# Side-chain changes in a minibinder against a Pvc16 N-terminal domain-containing protein

The starting design is a helical minibinder of 89 residues, modelled with its third helix lying against a Pvc16 N-terminal domain-containing protein.

Target sequence: MAGHRALAAAGRSIVELLNRRFAELLPDPLPRPTAVLAGSADFDKVNSSPVSVIRYPAVSVYCYRVCVDAPTRPGWSSVSSVDGVSRTPLRMHLLLAAWDNFVESELEWLGLTVQVLERDGVLTGPLLDPSGGWQPGEAVQVVLDELPLDSMSEAFEALTTKYRLSLPYVARVIRIDGGPRPVGESVAQVEVDR

Starting binder sequence: SSISKRLLEKLIEALEEALEEVERSDDPDAVLDELYKEVAEYFEELDESEDPDMKILMLFGMALAFILGAKGLDPAQALRIAIRWAKSS

The two are predicted to dock like this:
Amino acid sequence: MAGHRALAAAGRSIVELLNRRFAELLPDPLPRPTAVLAGSADFDKVNSSPVSVIRYPAVSVYCYRVCVDAPTRPGWSSVSSVDGVSRTPLRMHLLLAAWDNFVESELEWLGLTVQVLERDGVLTGPLLDPSGGWQPGEAVQVVLDELPLDSMSEAFEALTTKYRLSLPYVARVIRIDGGPRPVGESVAQVEVDR
Amino acid sequence: SSISKRLLEKLIEALEEALEEVERSDDPDAVLDELYKEVAEYFEELDESEDPDMKILMLFGMALAFILGAKGLDPAQALRIAIRWAKSS
Repeated sequence: MAGHRALAAAGRSIVELLNRRFAELLPDPLPRPTAVLAGSADFDKVNSSPVSVIRYPAVSVYCYRVCVDAPTRPGWSSVSSVDGVSRTPLRMHLLLAAWDNFVESELEWLGLTVQVLERDGVLTGPLLDPSGGWQPGEAVQVVLDELPLDSMSEAFEALTTKYRLSLPYVARVIRIDGGPRPVGESVAQVEVDR
Repeated sequence: SSISKRLLEKLIEALEEALEEVERSDDPDAVLDELYKEVAEYFEELDESEDPDMKILMLFGMALAFILGAKGLDPAQALRIAIRWAKSS
């Protein structure tokens, strides 16, 4: 199993949640943004052709860092849950940005994103994209990033130099594992390209 | 920059004053509307400055997004979150 397959499935799940809730909150014919999963190269081509990944109005979901939450205590592998099942979360550090012709619209789309994620940001069962091969009890929890802003400078570098309207979120990807091995240390050290 | 730090202090003060007012107001949406206007002015001033601190710009954008989103949330809780971000470093 590759951790990046689960991460891609988590990303798609978040985008799907956002788009479903946007359509519910802003049904046709009201204007609404489209959430998209974006990579760093997509920020160079925003709204520049009919095939741009990011086309106005949009909310881009961009993962700029992946971490493994390895515990510091010996023997912790079974203590991550009340039910005794071992869970080892991966953290996807996300930058959610809004794109439109006007700053006021971009702020509106970010406000809408806040409403959705703060109410519905725990994804389980049918909310999870099946390409992730999720087991019962596995989840994606999307919460505001609690880290100091100094740790997010590489996320800003991925956006073009003037863009500053974004929300820092963390997706905690909770997988059930079979044992206490911090294998993801070398796999989960993915950082934003310089 | 000194202007970025000065505007951050103004942001924190505005958020804290609005938090107190929202908890006692008969019309918390009006409090949020006035706060939005004030914070948006600071955001514009920072964005137009020669070399803005991008982390502080992000804090302003986050605060503005939360003020707008507060109409679907508990306004006081949204303001507390924004204050916590603004005070963290």

Along binder helix 3, Leu64, Ala65, Phe66 and Leu68 meet a target helix bearing Leu107, Leu110 and Val114. Binder Met62 rests on target Leu167 and Pro168, while binder Lys55 forms a salt bridge with target Asp150. Helices 2 and 4 and the loop after helix 3 supply flanking contacts. All structures and effects described here come from computation, not from experiment.

## The flanking helices

Ala40Met, in binder helix 2, scores above the starting design. Alanine makes no lasting contact with the target, whereas methionine reaches target Leu107. The longer nonpolar side chain probably helps bury this leucine, and the change is carried forward.

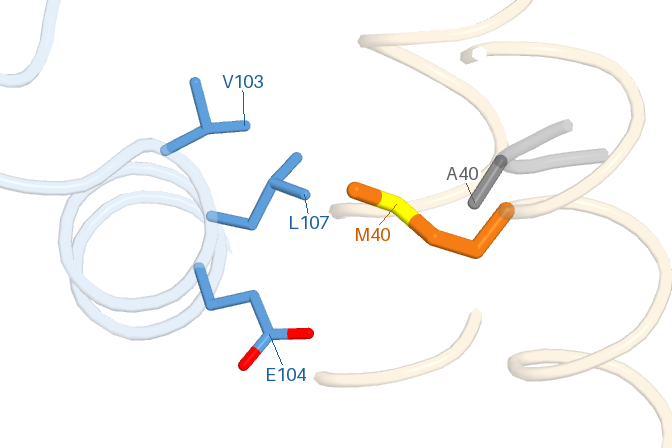
Ala40Met, with the old side chain in gray, the new one in orange, and target Val103, Glu104 and Leu107 in blue. Only one of the repeated predictions is pictured each time, with dashes for its possible hydrogen bonds; a bond that most other predictions lack is treated as absent in the text.

With Gln77Lys in helix 4, the modelled interaction gets stronger than in the best design so far. The glutamine has no consistent partner, but the lysine forms a salt bridge with target Glu118. This pairing of opposite charges is the likely source of the gain, and Lys77 is kept alongside Met40.

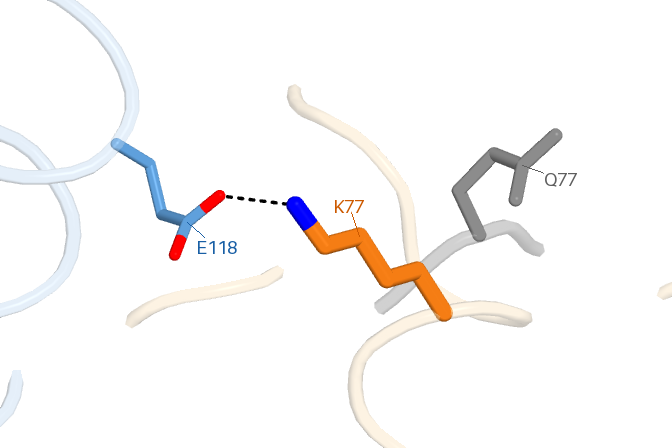
Gln77Lys beside target Glu118.

## Helix 3 and the following loop

Ala65Gly, in helix 3, has a large negative predicted effect. Alanine sits against target Leu110, while glycine only grazes that residue and its neighbors. Removing the methyl group probably leaves a gap, and glycine may also make the helix less stable.

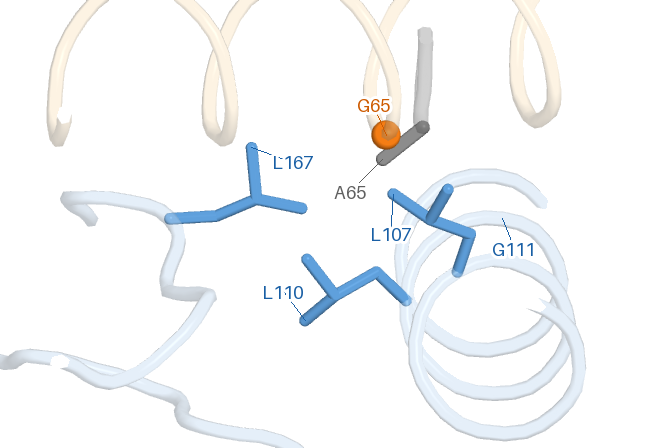
Ala65Gly with target Leu107, Leu110, Gly111 and Leu167.

The Ala65Leu mutant scores far below the best design so far. It cannot be placed reliably on the target, so what replaces the contact with target Leu110 is unknown. A plausible reading is that leucine, although nonpolar, is too large for the space alanine occupies.

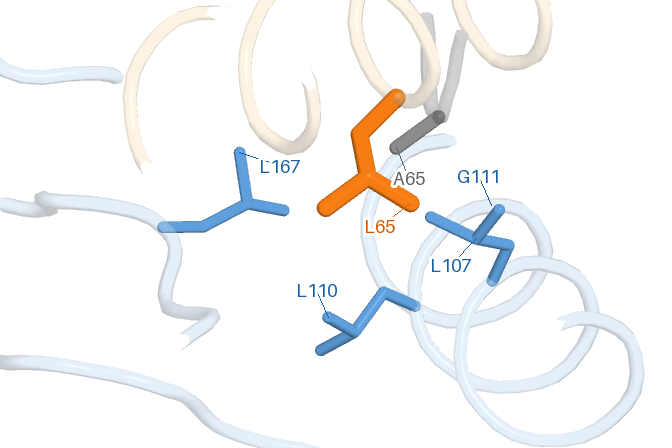
Ala65Leu among target Leu107, Leu110, Gly111 and Leu167.

Ala65Asn makes the modelled interaction much weaker, and the binding arrangement is again uncertain. Asparagine would bring extra volume and a polar amide next to target Leu110. Together, the three replacements suggest a space closely matched to a methyl group, and Ala65 stays.

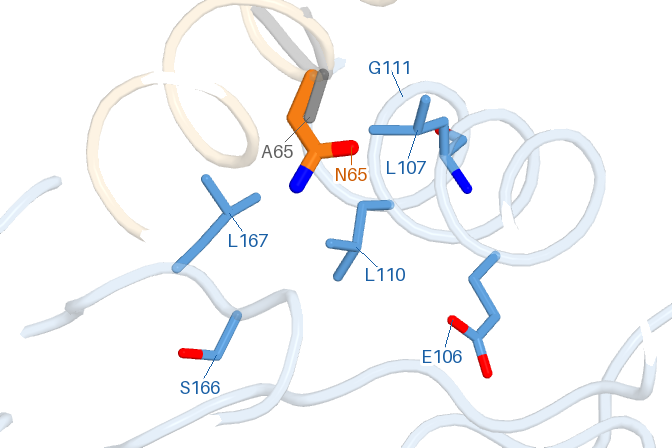
Ala65Asn laid onto the earlier design's pose, with target residues including Leu107, Leu110, Gly111 and Leu167.

For Leu68Phe, one turn along the helix, the predicted effect is strongly negative. The ring keeps leucine's contact with target Leu107 and adds target Glu108. Elsewhere, binder Tyr36 gains target Leu107 and binder Phe43 leaves target Val103. The contacts do not clearly explain so large a loss, though the rigid ring may disturb nearby packing.

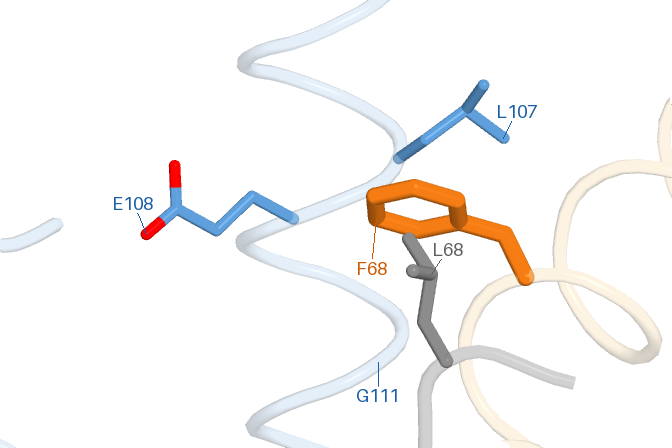
Leu68Phe with target Leu107, Glu108 and Gly111.

Gly72Ile, in the loop after helix 3, scores far below the best design so far. In that design glycine only brushes target Arg119, and in the mutant isoleucine lies against target Gln115. The added contact may come at the cost of loop strain, since glycine allows backbone angles that a β-branched residue resists.

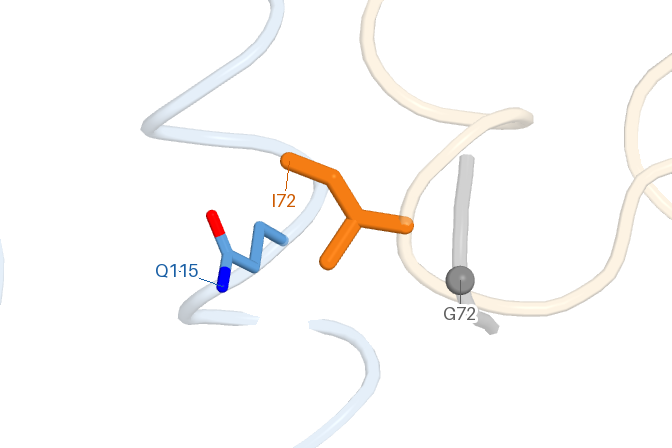
Gly72Ile next to target Gln115.

Back in helix 3, Gly69Gln greatly weakens the modelled interaction. Glycine lightly touches target Gly111, Val114 and Gln115, and the mutant has no dependable placement. The absence of a side chain here probably lets the two helices approach closely.

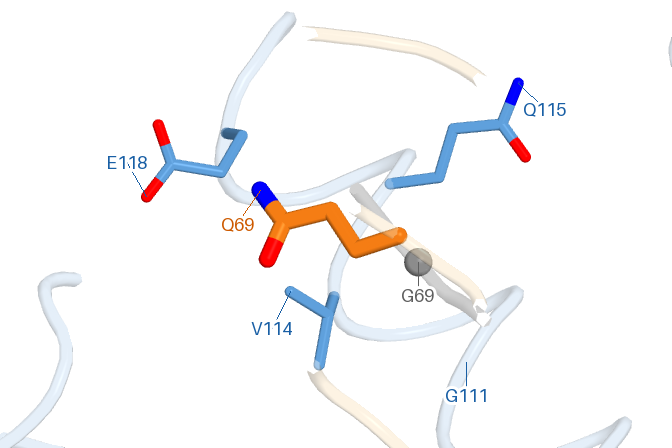
Gly69Gln with target Gly111, Val114, Gln115 and Glu118.

The loop change Leu73Lys has a large negative predicted effect. Leucine rests on target Gln115 in the best design so far, but lysine holds no lasting contact, even with target Glu118 nearby. A flexible, charged side chain seems a poor substitute for leucine's compact nonpolar surface.

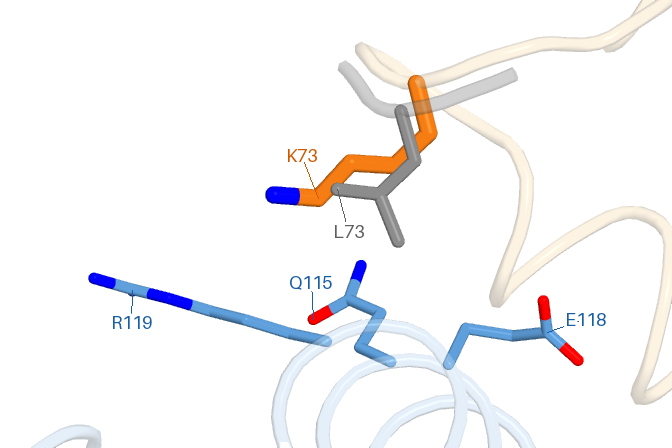
Leu73Lys with target Gln115, Glu118 and Arg119.

The Gly69Asn mutant scores far below the best design so far. In place of glycine's light contacts, asparagine presses on target Gly111 and hydrogen-bonds to the backbone of target Glu108, while its own backbone bonds to target Gln115. The binder shifts and gains some other contacts, but its Met40, Phe43 and Met62 lose target Leu107, Val103 and Pro168, respectively. The new bonds apparently do not repay the displacement needed to fit a side chain here.

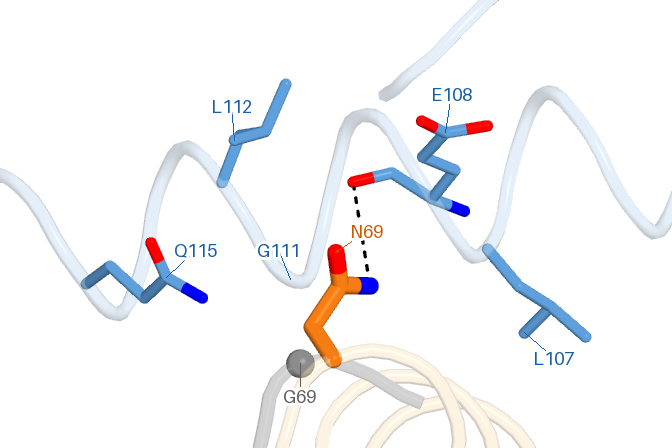
Gly69Asn, with the old binder laid onto the new pose, beside target Leu107, Glu108, Gly111, Leu112 and Gln115.

With Leu64Phe in helix 3, the modelled interaction gets much weaker. Leucine lies against target Leu107, whereas the mutant's position on the target is too uncertain to assign contacts. As at binder position 68, an aromatic ring may be the wrong shape for this patch.

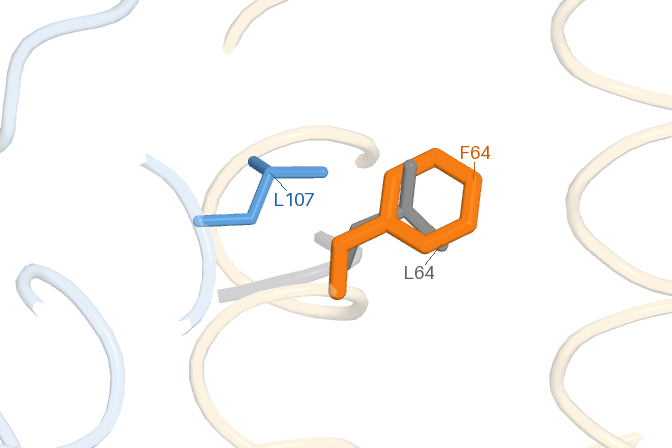
Leu64Phe beside target Leu107.

Leu73Gln scores below the best design so far, by a smaller margin than Leu73Lys. Glutamine preserves leucine's contact with target Gln115, which may explain the milder loss. Both results suggest a preference for a nonpolar side chain here, and the best design so far still carries only Ala40Met/Gln77Lys.

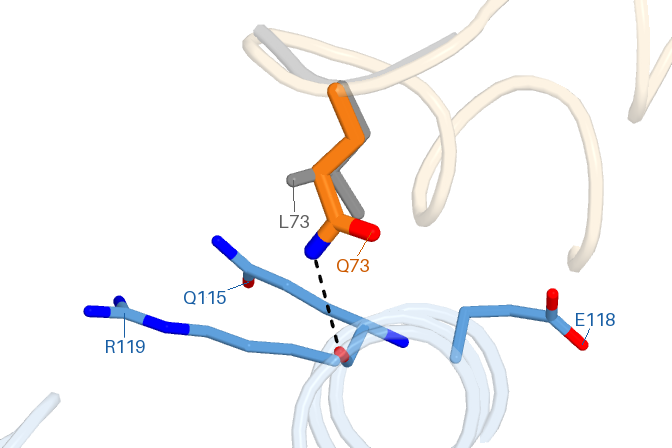
Leu73Gln with target Gln115, Glu118 and Arg119.

## The early and middle turns of helix 3

The predicted effect of Leu59Arg is positive. Leucine only skims target Leu149 in the best design so far, while arginine settles against it, as does binder Lys55. Binder Met58 and Met62 lose contact with target Tyr163 and Leu167, respectively. No new salt bridge appears, so arginine may help by packing with its long stem while leaving its charge exposed to water. The change is kept.

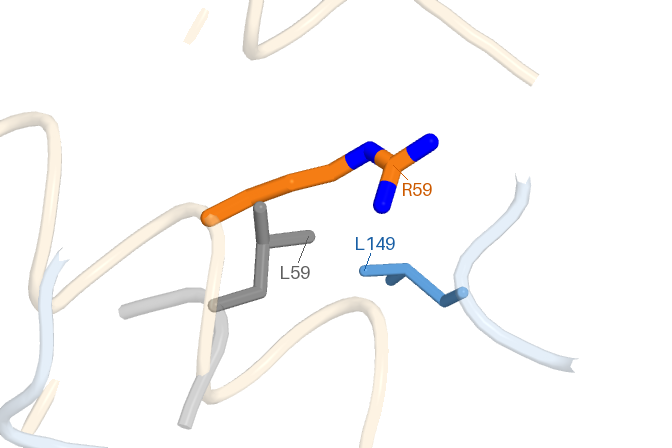
Leu59Arg next to target Leu149.

Gly69Gln, now made in the design containing Arg59, scores far below that design. Glycine makes faint contact with target Gly111 and Gln115, and the glutamine mutant again yields no trustworthy arrangement. The apparent lack of room persists in this background, and Gly69 stays.

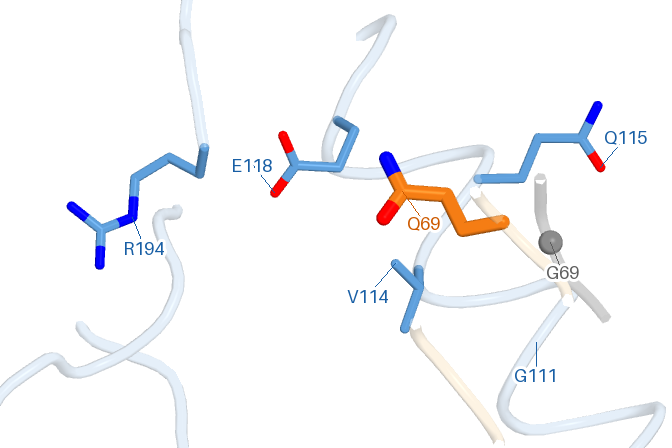
Gly69Gln with target Gly111, Val114, Gln115, Glu118 and Arg194.

Phe66Val strengthens the modelled interaction. Phenylalanine lies against target Val114, Glu118 and Leu144, while valine makes only glancing contact with target Val114, Leu144 and Leu167. Around it, binder Met58 regains target Tyr163, and binder Met62 and Ala65 engage target Leu167, although binder Phe43, Lys55 and Leu57 lose packing contacts. The smaller side chain may let the middle of the helix seat better, and Val66 is carried forward.

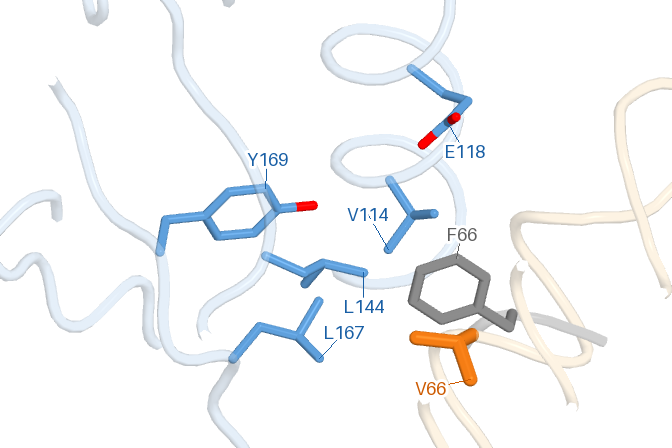
Phe66Val among target Val114, Glu118, Leu144, Leu167 and Tyr169.

Met58Tyr scores about level with the best design so far. Methionine touches target Leu149, Met152, Ser153 and Tyr163, and tyrosine keeps the last of these while adding target Phe156. Binder Phe43 and Leu57 also gain target Tyr163, and binder Trp85 gains target Leu167. One set of contacts seems to offset the other, and Met58 is retained.

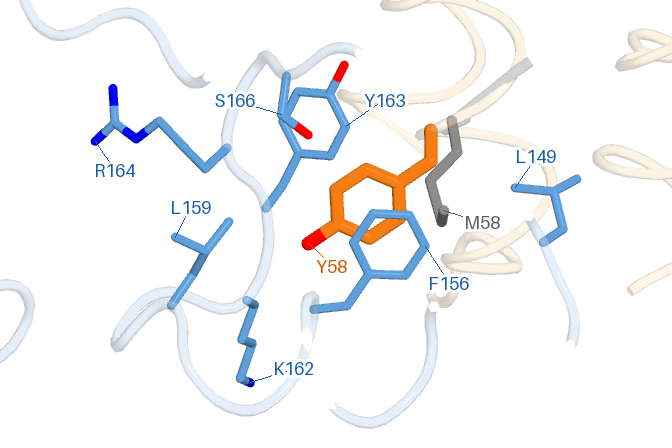
Met58Tyr with target residues including Leu149, Phe156 and Tyr163.

## The interface as a whole

The best design overall is Ala40Met/Leu59Arg/Phe66Val/Gln77Lys. It scores far above the starting design, and its interface is predicted with confidence.

Final binder sequence: SSISKRLLEKLIEALEEALEEVERSDDPDAVLDELYKEVMEYFEELDESEDPDMKILMRFGMALAVILGAKGLDPAKALRIAIRWAKSS

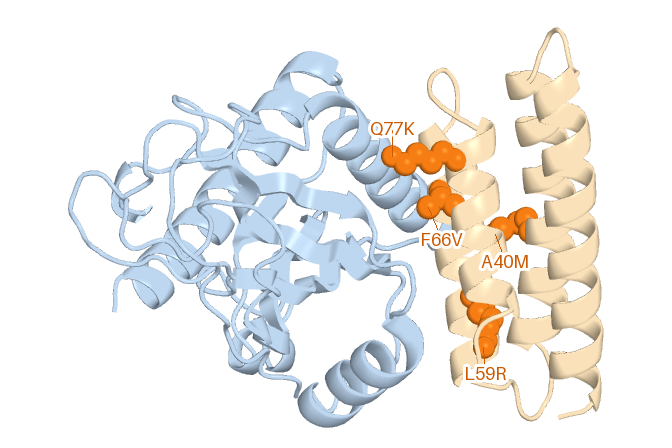
The final complex, with the target in pale blue, the binder in pale orange, and side chains that differ from the start as orange spheres.

The predictions favor a binder helix that lies close to the target helix around Gly111, with alanine at binder position 65 and glycine at 69. Beside them, the aliphatic binder residues Met40, Leu64 and Leu68 surround target Leu107, and valine is preferred to phenylalanine at 66. Binder Met62 covers target Met152, Leu167 and Pro168, binder Arg59 reaches target Leu149, and position 58 accepts methionine or tyrosine. The binder loop fares best with Gly72 and Leu73.

At the edges, the final model pairs binder Lys55, Lys77 and Arg84 with target Asp150, Glu118 and Glu146, respectively, and sets binder Ile81 and Trp85 against target Leu144. Of these, only Lys77 is tested by a change of its own.

The predictions disfavor glycine or larger side chains at binder position 65, amide side chains at 69, phenylalanine at 64 or 68, isoleucine at 72, and polar or charged replacements at 73. They appear to reward the fit of the whole helix more than extra contacts at any one residue.